# Recognition of an Addiction Module Antidote Protein by a Helical Minibinder

The target was an addiction module antidote protein from Burkholderiales. Its binding site was largely helical, with aromatic side chains and a patch of small hydrophobic residues bordered by charged groups.

Target sequence: MKHTDWLNNKLKDDNFAAQYLTQAAQDLEPAVFIAALRHVVDARGGLAKVADVGNLSKASLYKAIPHSGQGNPTARTMFAALRASGLNLTFSAATQ

Starting binder, 64 residues: MTAEEKAIFKGAYVLKERNGISEEAIKEIKENFEDYAPKFEDKFEKLIKKLKKKKKKKKKKKKQ

Here is the predicted structure of the unmutated complex.
């Protein structure tokens, strides 16, 4: 699909990937973030890299961060995926 | 929209935020999300209108 290939290429850029996850994290539906995280992982080393970084099995990662967003990853899994993707987690105050 | 579809569409929002209004950004969004438009036609139209509207304002605001 054109948009999937486009997205994968864009996510190789560090700043784009960070902004992408930031946008996805603002959605009320957590599954949106989980799906977005999977796209970032796919563009930046794949589940194999996350498994290595996090000392996790690929089978568990496939279920935890699926493209559908219908997974329930642990915090350990999410941090491993972020580290494997070369991204830092930062926080800011919400502006309502 | 499904979570998967929403996640993919977030890419278009990031492009808009990074590049602002430009002919290149409008073209890039239209070309790469054309297959997606049937499911998100309303959101695509709103995004494209915002991009064109901001470009029109910048064109009119040539300084003196």
């Amino acid at each position: 699909m054109k948009h999937t290939d486009w997205l994968n290429n864009k996510l190789k850029d560090d700043n784009f990937a960070a902004q992408y996850l930031t946008q996805a994290a603002q959605d009320l539906e957590p599954a949106v973030f989980i799906a977005a995280l999977r796209h970032v992982v796919d563009a930046r080393g794949g589940l194999a890299k996350v498994a290595d970084v996090g000392n996790l099995s690929k089978a568990s990662l496939y279920k935890a961060i699926p493209h559908s967003g219908q997974g329930n990853p642990t915090a350990r899994t999410m941090f491993a995926a972020l580290r494997a993707s070369g991204l830092n987690l930062t926080f800011s105050a919400a502006t309502q | 929209m499904t979570a998967e579809e929403k996640a993919i569409f977030k890419g278009a929002y990031v492009l808009k935020e990074r590049n602002g209004i430009s002919e290149e950004a409008i073209k890039e969004i239209k070309e790469n999300f054309e297959d997606y438009a049937p499911k998100f036609e309303d959101k695509f139209e709103k995004l494209i209108k915002k991009l064109k509207k901001k470009k029109k304002k910048k064109k009119k605001k040539k300084k003196q």

The binder's first helix ran from the target's Ala31 and Val32, past Tyr20, to Phe16. Its second and third helices and the loop between them met the target's His3 and Trp6. All structures and binding effects described here were computed and would need confirming by experiment.

Each mutant was made from the current lead, the best design up to that point, and compared with it.

## The aromatic face and its charged borders

The first mutant had valine in place of Glu28 and aspartate in place of Asn32, both in the binder's second helix. Glu28 had hydrogen-bonded to target Trp6 and formed a salt bridge with target Lys10, while Asn32 had touched Trp6 and shared a backbone hydrogen bond with target His3. When these replacements were applied, binding was predicted to weaken. No reliable bound arrangement emerged, perhaps because valine could supply neither of the glutamate's polar interactions.

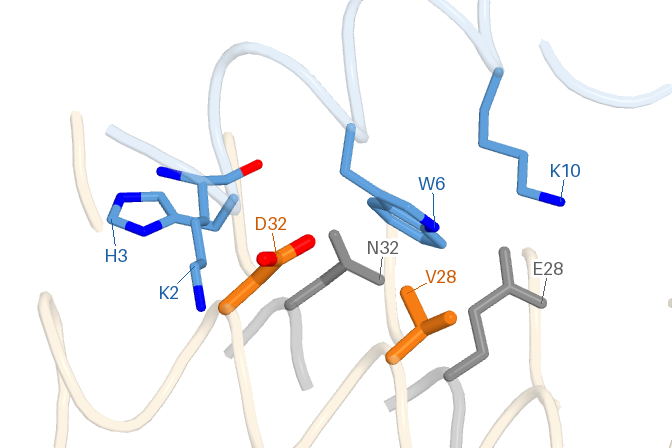
Val28 and Asp32, laid onto the earlier design's pose near target Lys2, His3, Trp6 and Lys10, with old side chains gray, new ones orange and target residues blue. Here and below, any dashes link polar atoms that lie close in one sampled model; the text follows the consensus of the predictions, so the two can differ.

Next came phenylalanine in place of Ile8, a first-helix residue against target His3, and asparagine in place of Phe33, a loop residue against target His3 and Trp6. What the pair produced was weaker predicted binding. The mutant could not be placed with confidence, leaving no contacts to explain the result.

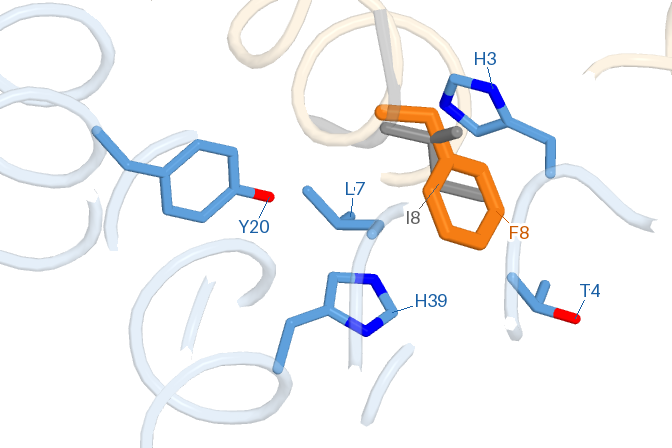
Phenylalanine in place of Ile8, with target His3, Thr4, Leu7, Tyr20 and His39.

The third mutant had phenylalanine in place of Leu15, methionine in place of Arg18 and alanine in place of Pro38. In the first helix, Leu15 had touched target Trp6, and Arg18 had reached across target Asn15, Phe16 and Gln19 to pair with Asp13. Pro38, in the third helix, had no lasting contact. The computed effect on binding was positive, and this became the current lead. Phe15 met target Trp6 and Lys10, Met18 kept the arginine's neighbors without its salt bridge, and Ala38 stayed clear. Fuller nonpolar packing may have outweighed the lost charge pair, although no replacement was tested alone.

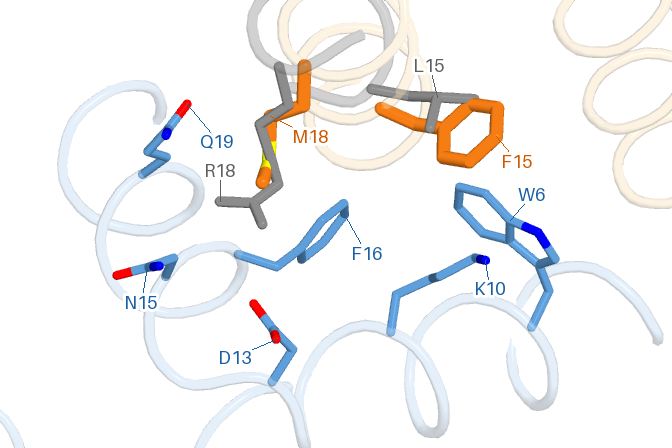
Phenylalanine in place of Leu15 and methionine in place of Arg18, with target Trp6, Lys10, Asp13 and Phe16.

Histidine in place of the binder's Lys10 was combined with threonine in place of Tyr36. The first-helix lysine had lain along target Tyr20, Ala24 and Val32 and paired with Asp27; the third-helix tyrosine had rested on target His3. Given these replacements, binding was expected to diminish. No dependable complex was found, possibly because the shorter side chains fell short of their partners.

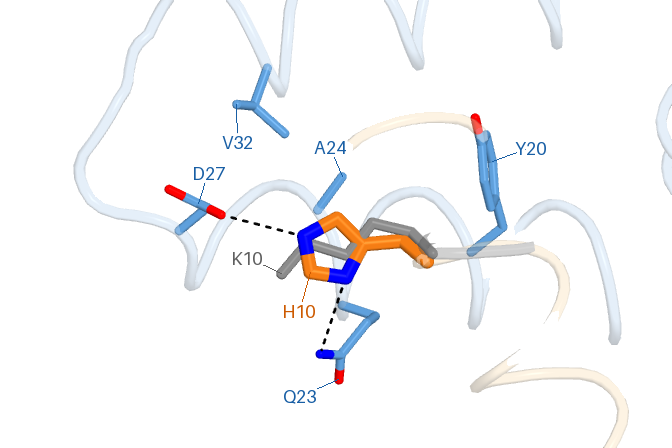
Histidine in place of binder Lys10, with target Tyr20, Gln23, Ala24, Asp27 and Val32.

Phenylalanine in place of Ile8 returned, now with leucine in place of Lys16. Ile8 had touched target His3 and His39, whereas Lys16 had no regular partner. Relative to the current lead, the pair was predicted to favor complex formation, and both were carried forward. Phe8 additionally reached target Thr4 and Leu7, and Leu16 remained off the interface. Binder Ile29 gained target Trp6, while Val14 lost target Tyr20. The larger ring plausibly filled space better, but its earlier showing suggested that any benefit depended on the surrounding sequence.

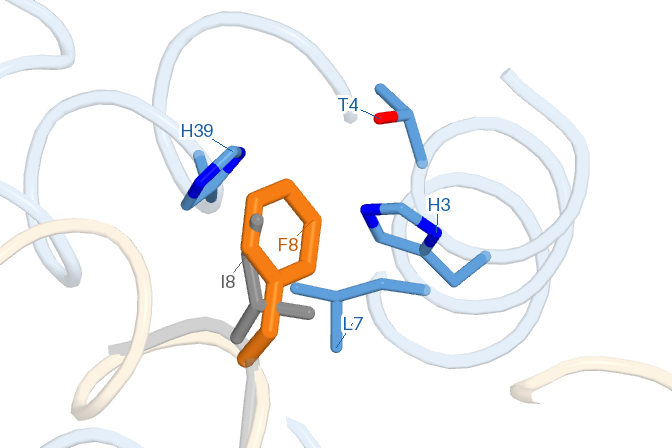
Phenylalanine in place of Ile8, with target His3, Thr4, Leu7 and His39.

## The surface from target Trp6 to Asp27

Tyrosine in place of Phe15 came with arginine in place of Glu17 and serine in place of Glu31. Phe15 had sat among target Trp6, Lys10 and Phe16, Glu17 had grazed target Gln19, and Glu31 had made a backbone hydrogen bond with target Lys2. When all were applied, predicted binding weakened greatly. Tyr15 kept the same neighbors, but Arg17 and Ser31 held none, and binder Glu28 lost its bond to target Trp6. A hydroxyl in nonpolar surroundings may have compounded those losses.

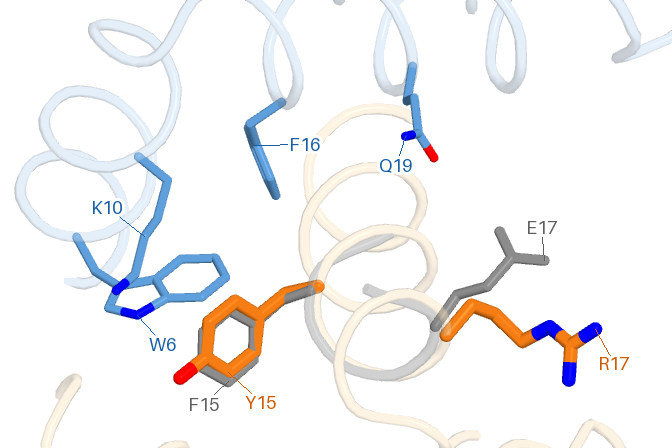
Tyrosine in place of Phe15 and arginine in place of Glu17, with target Trp6, Lys10, Phe16 and Gln19.

Isoleucine in place of Phe15 and leucine in place of Phe33 exchanged two binder rings that had flanked target Trp6. What this produced was much weaker modelled binding. Ile15 retained target Trp6 and Phe16 but not Lys10, and Leu33 drew away from target His3 and Trp6. The branched side chains probably fitted this flat aromatic surface less well.

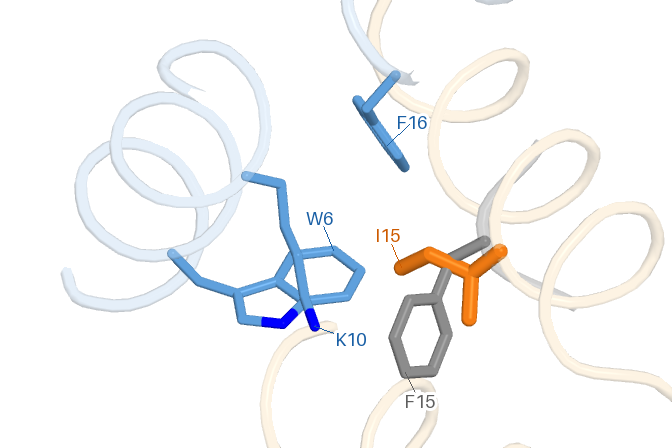
Isoleucine in place of Phe15, with target Trp6, Lys10 and Phe16.

Another mutant had alanine in place of Val14, which had touched target Phe16, Gln19 and Gln23, and histidine in place of Asn32, the backbone partner of target His3. The predicted effect on binding was strongly negative. Ala14 traded target Gln23 for Tyr20, and His32 touched target Met1 and Trp6 without the backbone bond. Either the reduced bulk at position 14 or the missing bond could have been responsible.

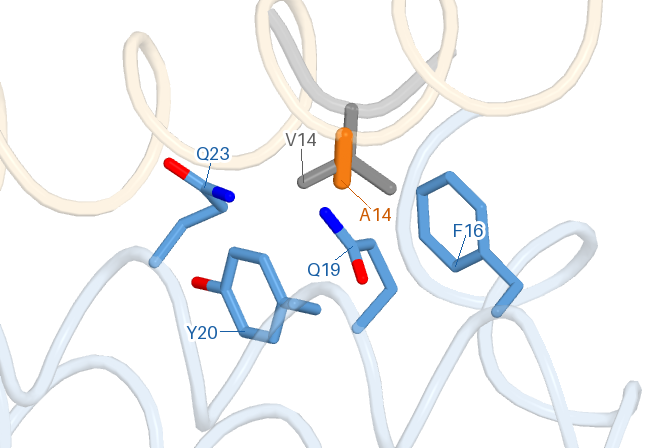
Alanine in place of Val14, with target Phe16, Gln19, Tyr20 and Gln23.

The binder's first helix then received glutamine in place of Phe8, arginine in place of Lys10 and phenylalanine in place of Ala12. Phe8 had contacted target His3, Thr4, Leu7 and His39, the lysine had paired with target Asp27, and Ala12 had brushed target Trp6. Given these replacements, greatly diminished binding was expected. Gln8 made only a hydrogen bond to His3, Arg10 kept the salt bridge but lost target Val32, and Phe12 gained nothing. Lost packing seemed a likely cause, together with the loss of both polar links from binder Glu28.

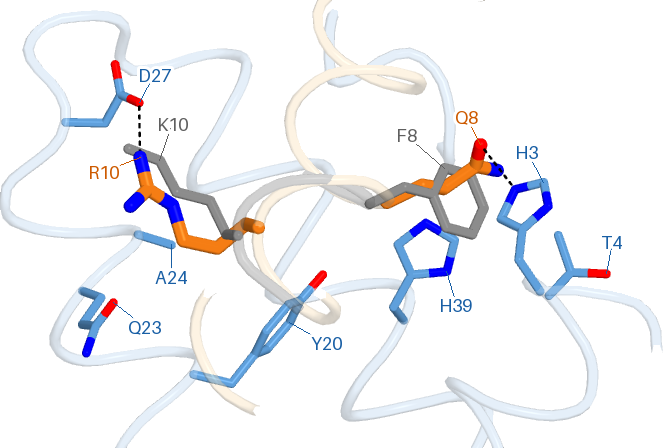
Glutamine in place of Phe8 and arginine in place of binder Lys10, with target His3, Tyr20, Asp27 and His39.

Isoleucine in place of Met18, which had lain against target Asn15, Phe16 and Gln19, accompanied methionine in place of Glu28, the partner of target Trp6 and Lys10. Relative to the current lead, the combination was predicted to disfavor complex formation. Ile18 lost Asn15, and Met28 only skimmed the glutamate's partners, presumably because it offered length without a carboxylate.

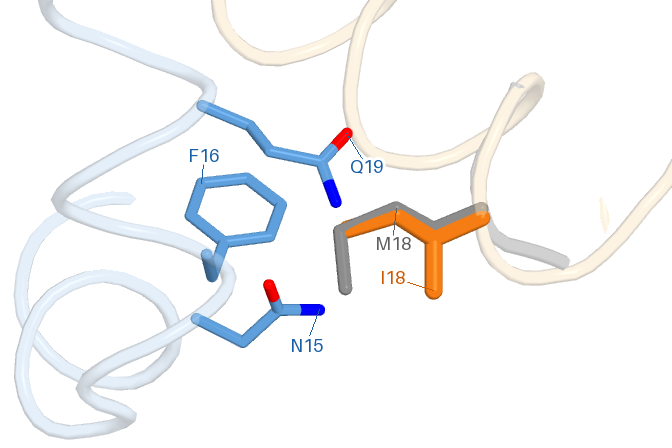
Isoleucine in place of Met18, with target Asn15, Phe16 and Gln19.

## Target His3 and the rim of the site

Asparagine in place of Phe33 was tried again, with isoleucine in place of Ala37. Phe33 had leaned on target His3 and Trp6, while Ala37, in the third helix, had no persistent contact. When these were applied, binding was predicted to strengthen, and the mutant became the current lead. Asn33 kept both neighbors, and Ile37 did not engage the target. Binder Tyr36 gained a hydrogen bond to His3, and Phe8 exchanged target Thr4, Leu7 and His39 for Trp6. The benefit may have come from this rearrangement. Phe8 and Asn33 had fared poorly together in the starting design, so context evidently mattered.

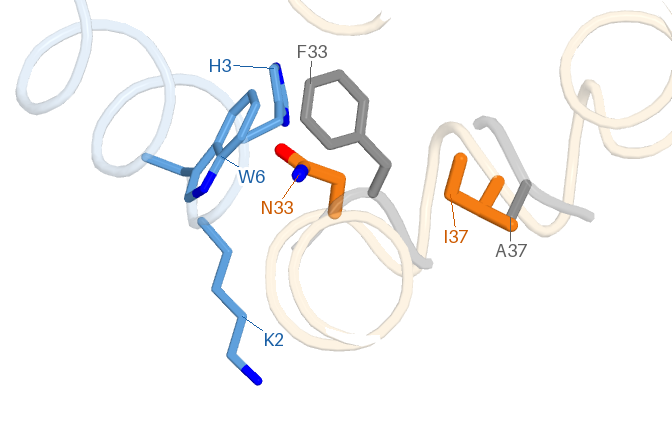
Asparagine in place of Phe33 and isoleucine in place of Ala37, with target Lys2, His3 and Trp6.

Proline was put in place of both Ala3, which had touched target Ala31 and Val32, and Glu28, still linked to target Trp6 and Lys10. What the prolines produced was far weaker computed binding. Pro3 preserved the alanine's contacts, but Pro28 held none, and binder Ile29 and Asn32 also left Trp6. Lacking a backbone amide hydrogen, proline may have distorted the second helix.

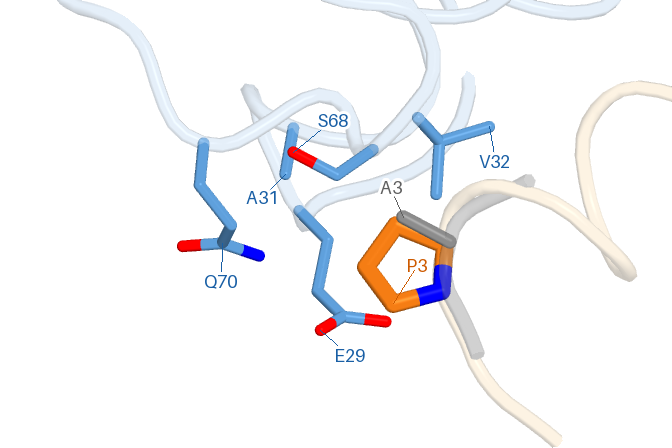
Proline in place of Ala3, with target Glu29, Ala31, Val32, Ser68 and Gln70.

Methionine in place of Ala12 and glutamate in place of Lys46 altered first- and fourth-helix positions that had no stable target contact. The modelled effect on binding was strongly negative. Met12 just reached target Trp6, and Glu46 stayed apart. Despite some new contacts elsewhere, binder Lys10 and Tyr13 lost target Gln23, and Glu28 lost its bond to Trp6, suggesting an indirect disturbance.

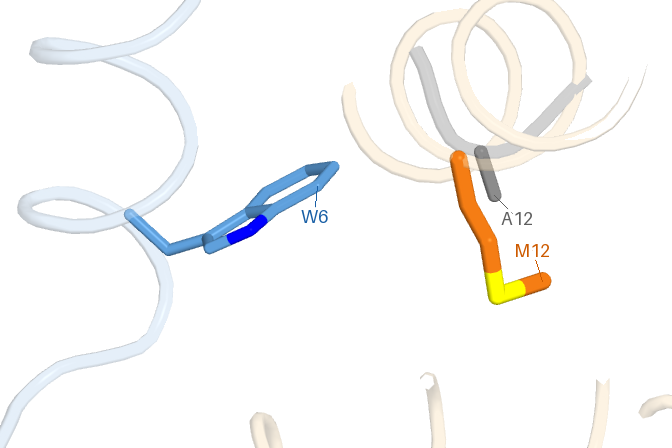
Methionine in place of Ala12, beside target Trp6.

Methionine in place of Ala12 was next joined by aspartate in place of Glu23, in the second helix, and glutamate in place of Lys50, in the fourth. None of the old residues had consistently touched the target. Given this set, binding was expected to diminish. Met12 again grazed target Trp6, the other two stayed clear, and binder Tyr36 lost its bond to target His3. Bulk at position 12 may have unsettled its neighbors, though the milder decline implied that the accompanying replacements also mattered.

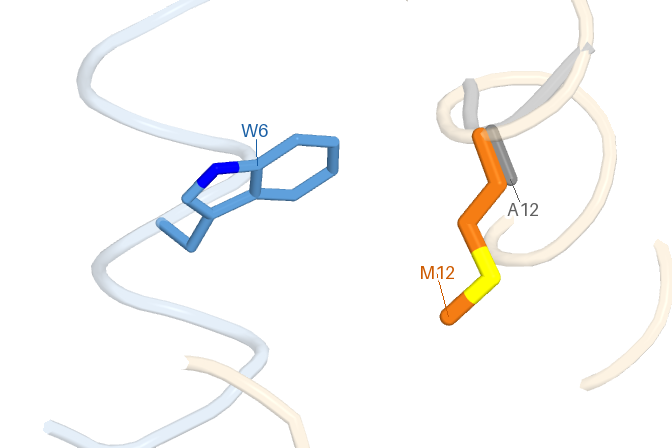
Target Trp6 and methionine in place of binder Ala12.

Leucine went in place of both Phe9, which had lain outside the interface, and Tyr36, which had rested on and hydrogen-bonded to target His3. Relative to the current lead, these were predicted to disfavor complex formation. Leu9 remained uninvolved, while Leu36 touched His3 without bonding to it, pointing to a possible role for the tyrosine hydroxyl.

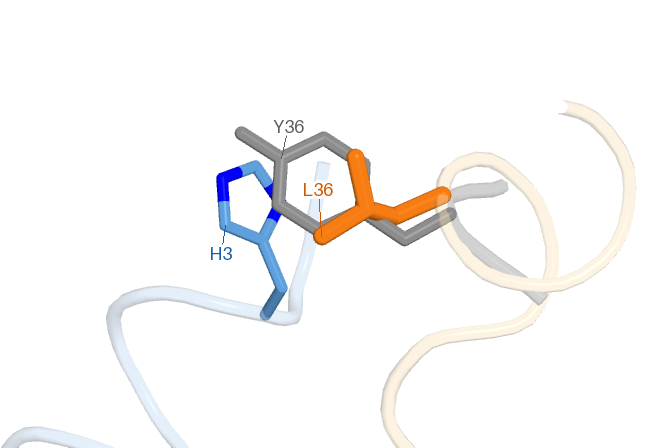
Leucine in place of Tyr36, beside target His3.

## Along the binder's first helix

Lysine in place of Phe8 came with tyrosine in place of Phe15 and leucine in place of Lys61. Both rings had touched target Trp6, and Phe8 also His3; Lys61, in the fourth helix, had no target partner. When these were applied, predicted binding weakened sharply. Lys8 merely brushed target Tyr20 and His39, and binder Tyr36 lost His3 altogether. Contacts at positions 15 and 61 were unchanged. A charge probably suited position 8 poorly, although Tyr15 could have contributed.

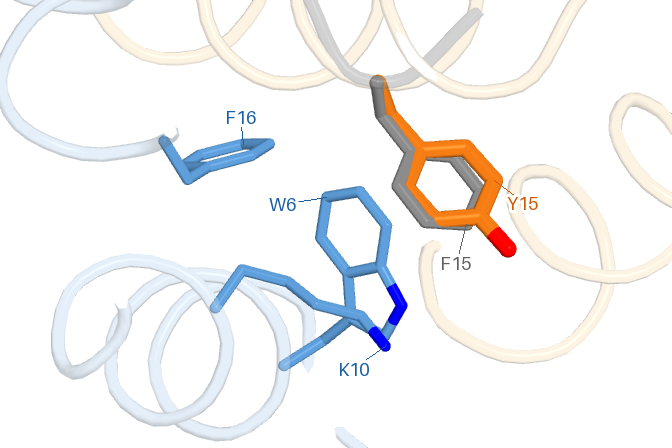
Tyrosine in place of Phe15, with target Trp6, Lys10 and Phe16.

The next mutant had aspartate in place of Glu4, phenylalanine in place of Ala7 and proline in place of Glu17. Glu4 had touched target His67, and Glu17 had skimmed target Gln19. Ala7 had nestled against target Ala35 and Ala36, with a backbone hydrogen bond to Tyr20. Given these replacements, much diminished binding was expected. The binder shifted: Asp4 grazed target Thr4, Phe7 met target Thr4, Leu7 and His39, and Pro17 met target Gln23. Binder Ala3 lost its packing and Lys6 its salt bridge to target Glu29. The ring was probably too large for the alanine's niche, and proline may have strained the helix.

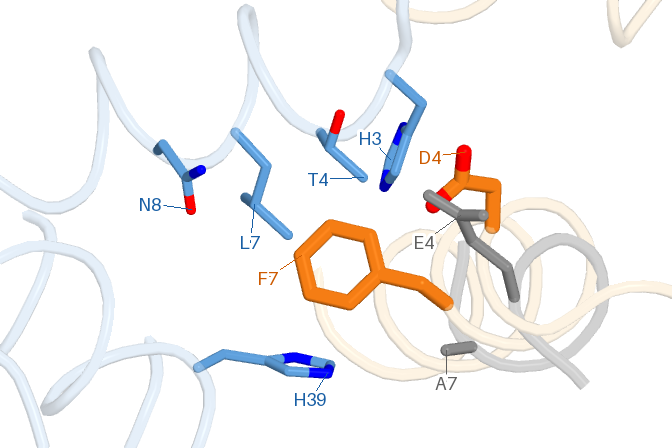
Phenylalanine in place of Ala7 and aspartate in place of Glu4, with the old binder laid onto the new pose near target His3, Thr4, Leu7 and His39.

Leucine in place of binder Lys10 was combined with histidine in place of Met18 and tyrosine in place of Asn33. The lysine had paired with target Asp27, Met18 had touched target Phe16 and Gln19, and Asn33 had met target His3 and Trp6. The computed effect on binding was strongly negative. Leu10 kept target Tyr20, Gln23 and Ala24 but lost Asp27 and Val32. His18 exchanged its packing for a hydrogen bond to Gln19, and Tyr33 kept the same neighbors. The missing salt bridge and reduced packing were plausible causes.

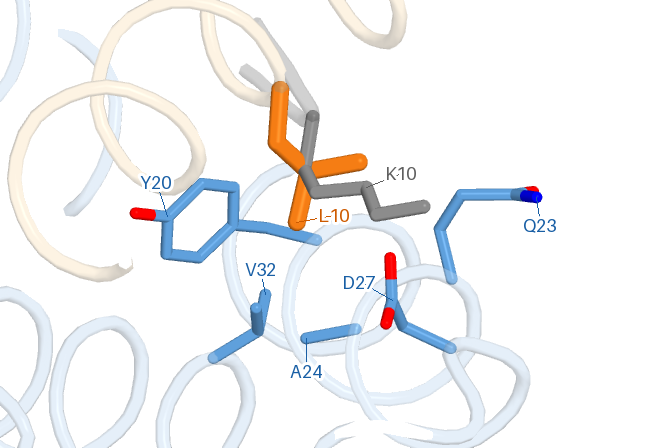
Leucine in place of binder Lys10, with target Tyr20, Gln23, Ala24, Asp27 and Val32.

Phenylalanine in place of Met18 came with arginine in place of both Glu28 and Tyr36. Met18 had lain on target Phe16 and Gln19, Glu28 had held target Trp6 and Lys10, and Tyr36 had bonded to target His3. Given these replacements, binding was expected to fall steeply. Phe18 added target Asn15, but neither arginine found a lasting partner, and binder Ile29 and Asn32 left Trp6. Repulsion between Arg28 and target Lys10 may have loosened this edge.

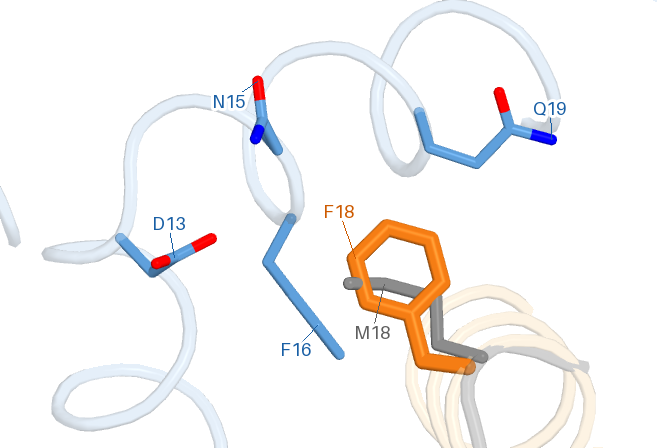
Phenylalanine in place of Met18, with target Asp13, Asn15, Phe16 and Gln19.

## The interface as a whole

The best design overall was the lead that acquired Asn33 and Ile37, having inherited Phe8, Phe15, Leu16, Met18 and Ala38. Its predicted binding was far better than the starting design's, and its interface was modelled with confidence.

Final sequence: MTAEEKAFFKGAYVFLEMNGISEEAIKEIKENNEDYIAKFEDKFEKLIKKLKKKKKKKKKKKKQ

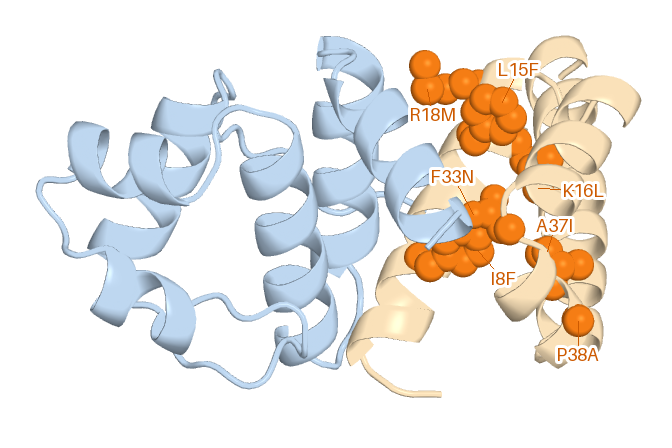
The final complex, with the target pale blue, the binder pale orange and side chains that differ from the start as orange spheres.

The predictions favored nonpolar cover over the target's His3, Trp6 and Phe16, supplied by phenylalanine at binder positions 8 and 15, valine at 14 and methionine at 18. Alanine at positions 3 and 7 suited the close approach to target Ala31, Val32, Ala35 and Ala36. Around this core they favored matched polar partners: binder Lys6 for target Glu29, binder Lys10 for target Asp27, binder Glu28 for target Trp6 and Lys10, and binder Tyr36 for target His3. Asparagine suited position 32, and suited 33 in the later sequence alongside Ile37.

Because replacements always came in groups, these preferences remained inferences. With that caution, the predictions argued against bulk at binder positions 7 and 12, polar or charged side chains at 8, tyrosine or isoleucine at 15, proline within the contacting helices, and giving up the binder's Lys10, Glu28 or Tyr36.